Shaping a nanobody to the surface of a DUF433 protein

The surface covered by the binder combines loops near the target's amino terminus with neighbouring helices, and it presents both hydrophobic side chains and exposed backbone. The target is a DUF433 domain-containing protein from Ignavibacteria, and the binder is a 117-residue nanobody.

Target sequence: MYNYKRITIDPNKMGGVPCIRDLRMPISTIIAMLAEGYDENYILAEHSELEKEDIKEALKFASEQLRYRELPLAI

Starting nanobody: EVQLVESGGGLVQPGGSLTLSCAASGFTFRLYIMAWYRQAPGKKRELVAYIFNGSLIGYMKSVKGRFTISRDNAKNSVYLQMNSLRAEDTAVYYCAATHFLTGEKYWGQGTLVTVSS

In silico complex, binder last:
Amino acid sequence: MYNYKRITIDPNKMGGVPCIRDLRMPISTIIAMLAEGYDENYILAEHSELEKEDIKEALKFASEQLRYRELPLAI
Amino acid sequence: EVQLVESGGGLVQPGGSLTLSCAASGFTFRLYIMAWYRQAPGKKRELVAYIFNGSLIGYMKSVKGRFTISRDNAKNSVYLQMNSLRAEDTAVYYCAATHFLTGEKYWGQGTLVTVSS
């Protein structure tokens, strides 16, 4: 089901990028934290406004969009 | 190079209809939130409608029920169907694209819509 209940777009918030629920938290921020080596438990401990399902849904949403990503141009 | 090219603007009487089109190139279209903005003389540019996919669509209050945004990812195009046009809809309409992850944003050059009787 493509209905991501925890992903919102508000053009007046964070430049219009997808965010978690009504938070000023872009999904890219969650992805960046994971990419820097922080695990789910650490992220939830440091961001009390986040829920476990928020992280899961952000990853699923981004993964679904990116599987059609064009390959980078060679240098 | 990135291009957003709007078309379909023109002069129309109140109550009339127009369809705006925006043809995109130079980026992976389906990864961008597509939007229409408008700017009337002497006013700030304002969002009219946006679309990412079928479940992430929105409209400003004054156009809801009259305007419909849609996109065709196979044609790299976004459309704005404008019905029941009013004088206050007169503006330059701009196509915009925002990358869903990075926030990278592109703007078109605009197409003029004039609603006048």
């Amino acid at each position: 089901m493509y209905n991501y209940k925890r992903i919102t777009i508000d053009p007046n918030k964070m430049g219009g990028v997808p965010c978690i629920r009504d938070l000023r938290m872009p999904i890219s921020t969650i992805i960046a934290m994971l990419a820097e080596g922080y695990d789910e438990n650490y992220i939830l401990a440091e961001h009390s406004e986040l829920e476990k399902e928020d992280i899961k849904e952000a990853l699923k949403f981004a993964s679904e969009q990116l599987r059609y990503r064009e390959l980078p141009l060679a240098i | 190079e990135v291009q957003l090219v709007e078309s379909g603007g023109g002069l129309v009487q109140p109550g009339g209809s127009l369809t705006l089109s925006c043809a995109a190139s130079g980026f992976t279209f389906r990864l961008y939130i597509m939007a229409w903005y408008r700017q009337a003389p002497g006013k700030k540019r304002e969002l009219v409608a946006y679309i990412f996919n079928g479940s992430l669509i929105g409209y400003m209050k004054s156009v809801k029920g009259r305007f419909t945004i849609s996109r065709d990812n196979a044609k790299n195009s976004v459309y704005l169907q404008m019905n029941s046009l009013r004088a206050e809809d007169t503006a330059v309409y701009y196509c915009a694209a925002t990358h869903f992850l990075t926030g990278e944003k592109y703007w078109g050059q605009g197409t003029l819509v004039t609603v006048s009787s």

Every structure and binding outcome here comes from computation, not experiment. Numbering is sequential along each chain and follows no antibody scheme.

At the start, the binder's CDR2 loop places Tyr50, Phe52 and Leu56 around target Ile9. In CDR3, Phe100 lies among target Pro18, Ile27, Phe61, Ala62, Gln65 and Leu66, while Arg30 and Leu31 of CDR1 meet target Gln65. All substitutions are in the binder, and each trial is compared with the best design so far, called the working design.

With arginine in place of Thr28 and lysine in place of Leu56, the binder is predicted to bind more avidly. Position 28 makes no lasting contact either way. Leu56 rests against target Ile9 and Phe61, whereas lysine lies along Tyr4, Ile7 and Ile9 and hydrogen-bonds to the backbone of the first two. Its longer reach may help, though the trial does not separate the substitutions. Both enter the working design.

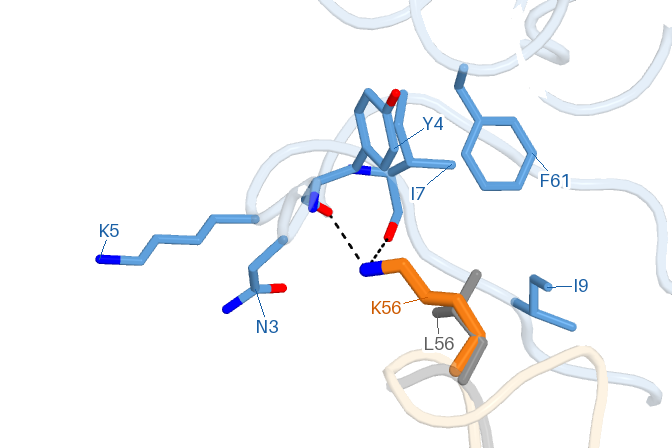
Lysine in place of Leu56, with the old side chain gray, the new one orange, and target residues including Tyr4, Ile7 and Ile9 blue. Throughout, dashed lines are the polar contacts of just the one model drawn; some don't hold up in repeat predictions, and the text doesn't count them.

Following substitution of aspartate for Arg30 and tryptophan for Phe100, the modelled complex shows greatly impaired binding. Arg30 hydrogen-bonds to the backbone of target Gln65 and lies against Arg69, so an acid might seem suitable. However, the variant has no reliable placement, and losing that bond cannot be distinguished from crowding the Phe100 site. Neither substitution is kept.

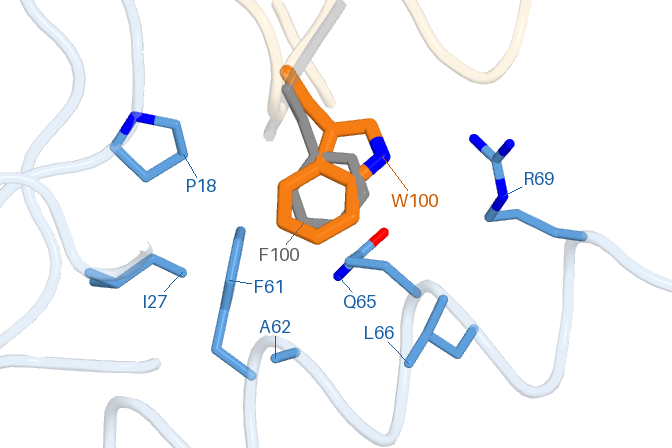
Tryptophan in place of Phe100, near target Pro18, Phe61 and Leu66.

Carrying serine in place of Asn53 and glycine in place of Ser55, the binder is severely impaired in predicted binding. Asn53 contacts target Met1, and Ser55 only grazes the first three target residues. These peripheral contacts do not explain the loss, and the variant, whose position is uncertain, is dropped.

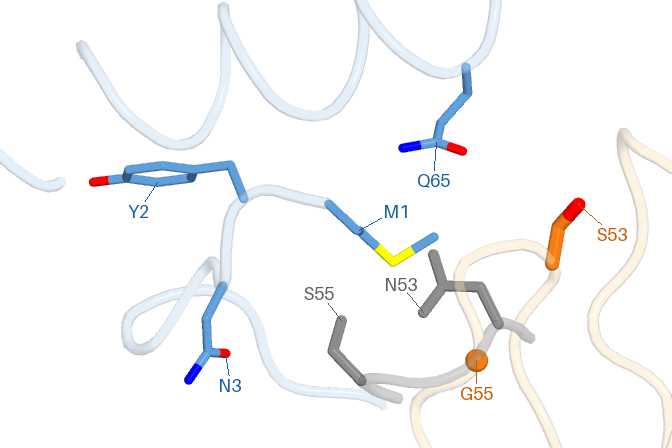
Serine in place of Asn53 and glycine in place of Ser55, overlaid on the earlier pose beside target Met1, Tyr2 and Asn3.

Computed for tyrosine in place of Arg30 and valine in place of Thr98: much weaker binding, with no dependable arrangement. The pair removes the arginine at target Gln65 and a hydroxyl near target Gly15 and Gly16. Either could matter, and the working design stands.

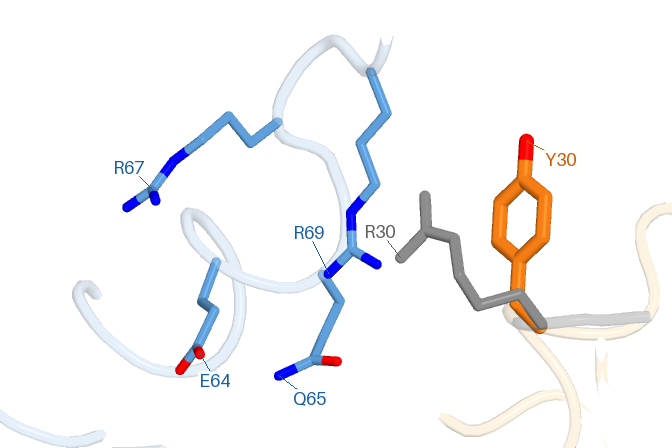
Tyrosine in place of Arg30, overlaid on the earlier pose beside target Gln65, Arg67 and Arg69.

Introduced into this binder, leucine in place of both Phe52 and Lys56 is a large predicted setback. The ring against target Ile9, Phe61 and Gln65 disappears along with the lysine that reaches Tyr4 and Ile7. No trustworthy complex emerges, and both are discarded.

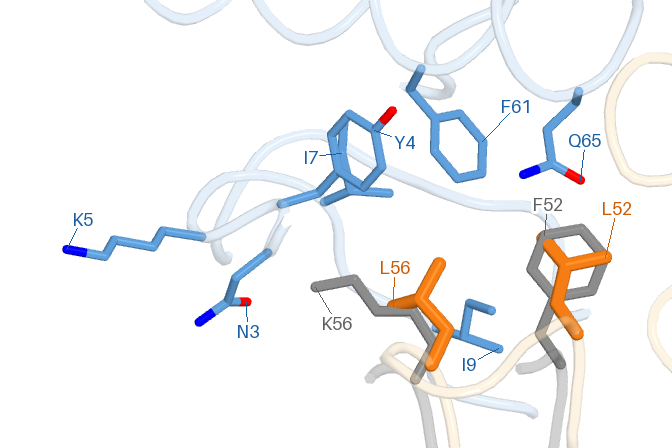
Leucine in place of Phe52 and Lys56, near target Ile7, Ile9 and Phe61.

The variant with isoleucine in place of Tyr50 shows far poorer computed binding and cannot be placed with certainty. Tyr50 covers target Ile9 and Pro11 and hydrogen-bonds to the Ile9 backbone. Isoleucine, lacking both ring and hydroxyl, probably cannot fill this double role, so tyrosine stays.

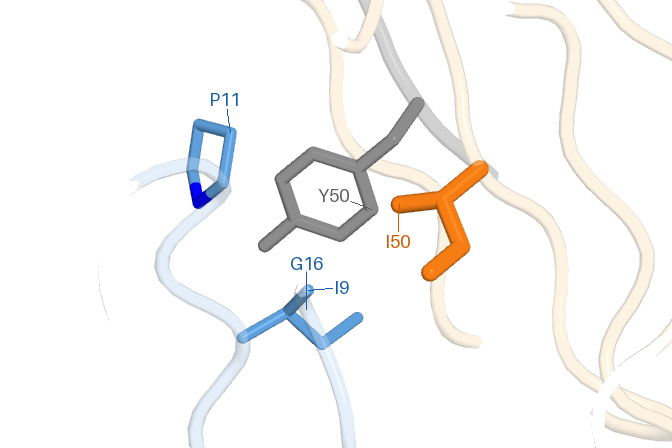
Isoleucine in place of Tyr50, near target Ile9, Pro11 and Gly16.

With threonine in place of Arg28 and tryptophan in place of Thr98, the binder is expected to bind more avidly. Position 28 reverts and still has no steady partner. Where Thr98 merely brushes target Gly15 and Gly16, tryptophan lies against Pro11 and Gly16 and hydrogen-bonds to the Gly16 backbone. Glycine leaves backbone accessible to a flat ring, which plausibly explains the gain, although the two substitutions are tested together. Both are carried forward.

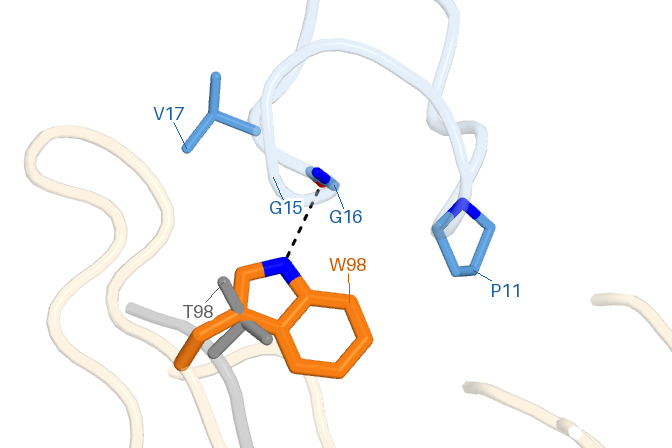
Tryptophan in place of Thr98, near target Pro11, Gly15 and Gly16.

Following substitution of threonine for Ser55 and valine for Phe100, the complex shows sharply impaired predicted binding and no settled geometry. Ser55 only skims target Asn3, while Phe100 spans target Pro18 and the helical surface around Phe61. Valine may be too small for that space, but its effect is not isolated. Neither is adopted.

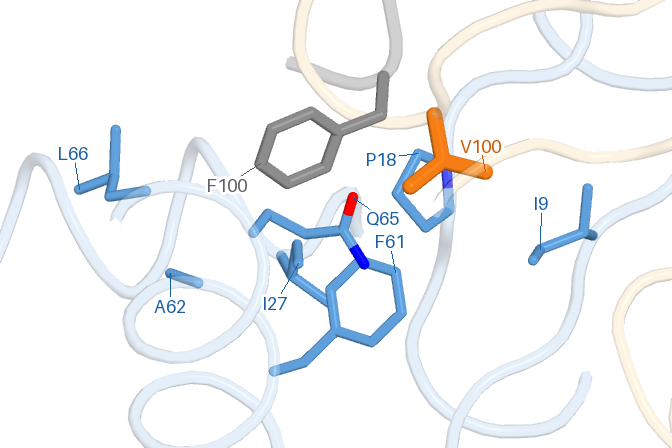
Valine in place of Phe100, near target Pro18, Phe61 and Leu66.

Carrying glycine in place of Ser55 and phenylalanine in place of Trp98, the binder is greatly impaired in modelled binding. Phenylalanine has no ring NH to offer target Gly16, and glycine may loosen CDR2. Without a credible structure both ideas remain conjecture, and the pair is set aside.

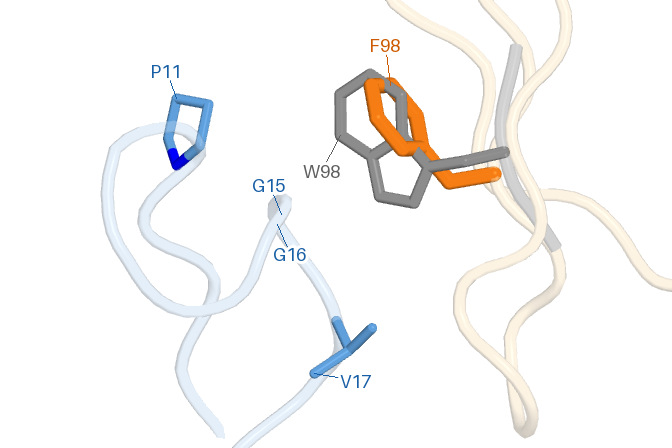
Phenylalanine in place of Trp98, near target Pro11 and Gly16.

Computed for phenylalanine in place of Lys56: tighter binding to the target. The hydrogen bonds to the backbone of target Tyr4 and Ile7 are lost, but the ring keeps contact with Ile7, Ile9 and Phe61 and adds Thr8. Covering this largely hydrophobic patch apparently outweighs those bonds. Phe56 joins the working design.

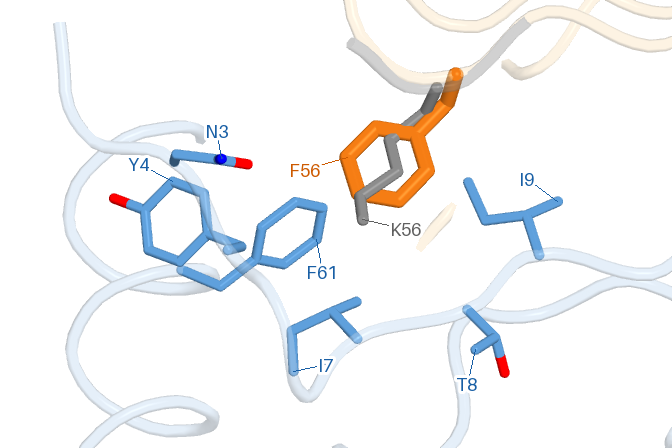
Phenylalanine in place of Lys56, near target Ile7, Thr8, Ile9 and Phe61.

Introduced into this binder, tyrosine in place of Gly103 is a major setback for predicted binding. Glycine hardly reaches target Val17, whereas tyrosine rests on it and hydrogen-bonds to target Ser28, and binder Ile33 gains contact with target Pro18. These added contacts do not explain the result. CDR3 may need the backbone freedom of glycine, which is retained.

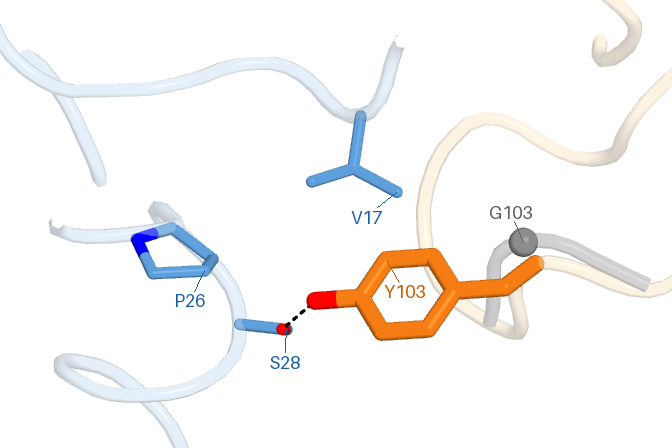
Tyrosine in place of Gly103, near target Val17, Pro26 and Ser28.

The variant with leucine in place of Phe52 shows poorer computed binding. Leucine meets the same target residues, Ile9, Phe61 and Gln65, but perhaps fits them less closely than a flat ring. Elsewhere, binder Phe56 gains target Tyr4, and binder Arg30 parts from the like-charged target Arg69. Phe52 stays.

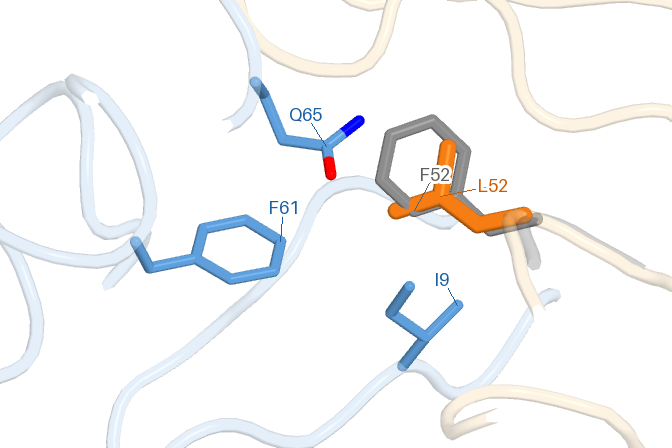
Leucine in place of Phe52, near target Ile9, Phe61 and Gln65.

With tryptophan in place of Phe52, the binder is predicted to bind far less avidly, and its placement becomes unreliable. The larger ring may not fit among target Ile9, Phe61 and Gln65. Together with the leucine result, this suggests a site shaped for phenylalanine, which is kept.

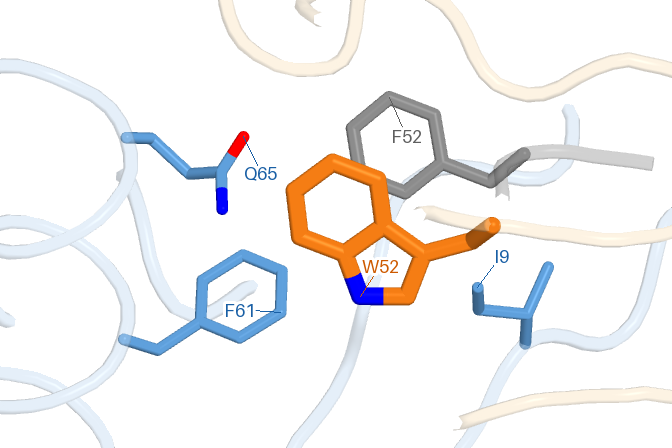
Tryptophan in place of Phe52, near target Ile9, Phe61 and Gln65.

Following substitution of histidine for Phe29 and tyrosine for Trp98, the modelled complex shows severely impaired binding and no clear arrangement. Phe29 has no lasting target contact but may support CDR1, while tyrosine may not reproduce tryptophan's fit at target Pro11 and Gly16. Both are dropped.

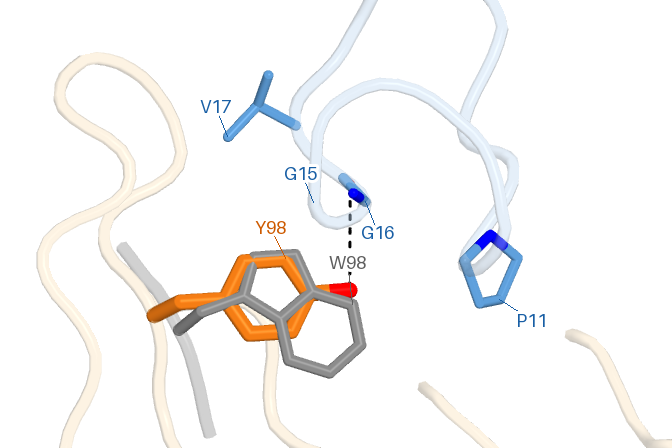
Tyrosine in place of Trp98, near target Pro11 and Gly16.

Carrying methionine in place of Phe56, the binder is about unchanged in predicted binding. Methionine loses target Thr8 but still covers Ile7, Ile9 and Phe61, so hydrophobic reach seems to matter more here than aromaticity. The working design keeps Phe56.

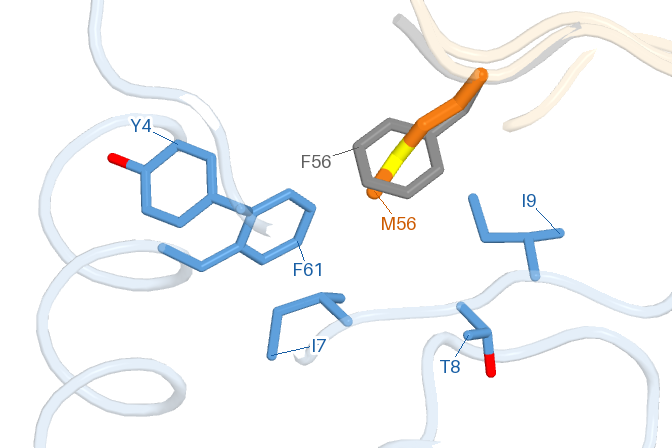
Methionine in place of Phe56, near target Ile7, Ile9 and Phe61.

Computed for tyrosine in place of Trp98 and valine in place of Phe100: far weaker binding, without a convincing complex. Both side chains shrink, one at target Pro11 and Gly16 and the other at the helical surface. Their shares of the loss are unknown, and neither is kept.

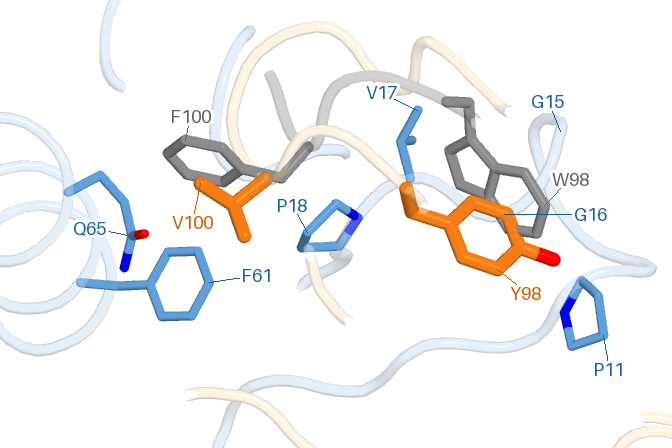
Tyrosine in place of Trp98 and valine in place of Phe100, near target Pro11, Gly16, Pro18 and Phe61.

Introduced together, leucine in place of Phe56 and serine in place of Trp98 are a large predicted setback. The binder's position is uncertain, but the smaller side chains presumably cover less around target Ile7 and Pro11. Both rings are retained.

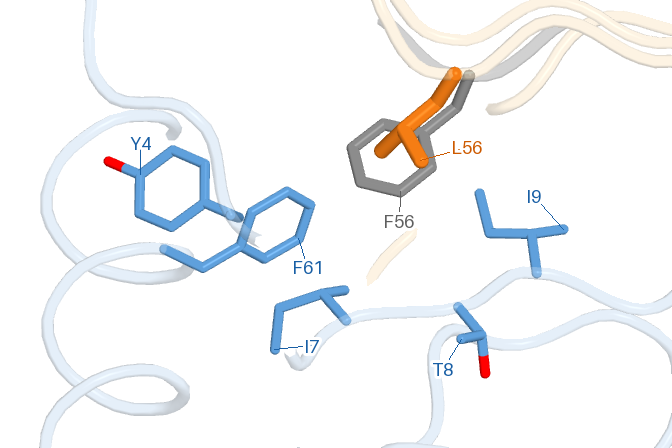
Leucine in place of Phe56, near target Ile7, Ile9 and Phe61.

The variant with valine in place of His99 shows much poorer modelled binding and no reliable fit. His99 only grazes target Val17, so direct contacts do not account for this. The histidine, which stays, may help orient its neighbours Trp98 and Phe100.

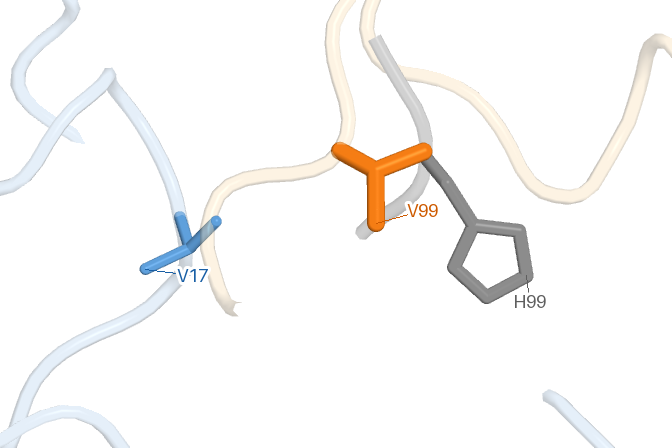
Valine in place of His99, overlaid on the earlier pose beside target Val17.

With methionine in place of Phe56 and glutamine in place of Trp98, the binder is expected to bind far less avidly. Methionine again covers target Ile7, Ile9 and Phe61 and is neutral alone, which points to glutamine. It hydrogen-bonds to the backbone of target Gly15 but loses the contacts with Pro11 and Gly16, so a polar bond apparently cannot replace the broad ring. Neither is adopted.

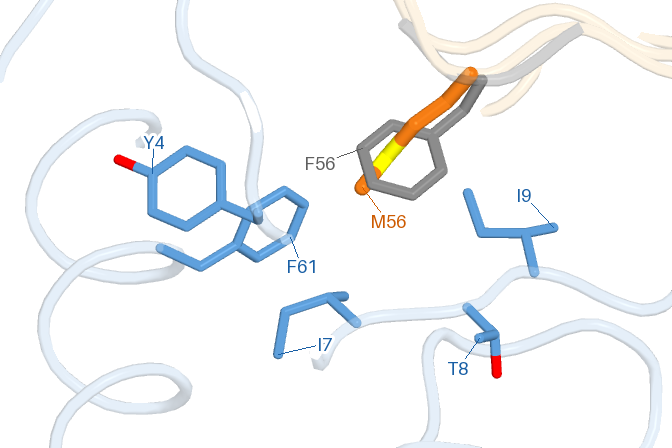
Methionine in place of Phe56, near target Ile7, Thr8, Ile9 and Phe61.

The best design overall has phenylalanine in place of Leu56 and tryptophan in place of Thr98. Its interface is confidently modelled, and its predicted binding is far better than at the start.

Final sequence: EVQLVESGGGLVQPGGSLTLSCAASGFTFRLYIMAWYRQAPGKKRELVAYIFNGSFIGYMKSVKGRFTISRDNAKNSVYLQMNSLRAEDTAVYYCAAWHFLTGEKYWGQGTLVTVSS

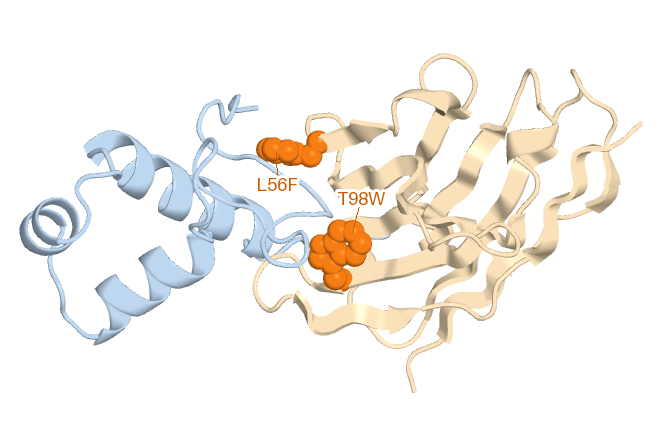
The whole final complex, with the target pale blue, the binder pale orange, and the substituted Phe56 and Trp98 as orange spheres.

The predictions favor a binder that covers this target's hydrophobic patches while hydrogen-bonding to its exposed backbone. Binder Tyr50 does both at target Ile9, and binder Trp98 does both at the loop bearing Pro11 and Gly16. Binder position 56 suits a hydrophobic side chain that reaches target Ile7, either phenylalanine or methionine, while position 52 prefers phenylalanine to smaller leucine or larger tryptophan. Binder Phe100 and Arg30, both beside target Gln65, also appear worth preserving, although the evidence comes only from paired substitutions.

The predictions discourage shrinking the binder's central rings and assuming that lightly contacting residues, such as its His99 and Gly103, are free to change. An added contact or hydrogen bond does not by itself ensure better predicted binding.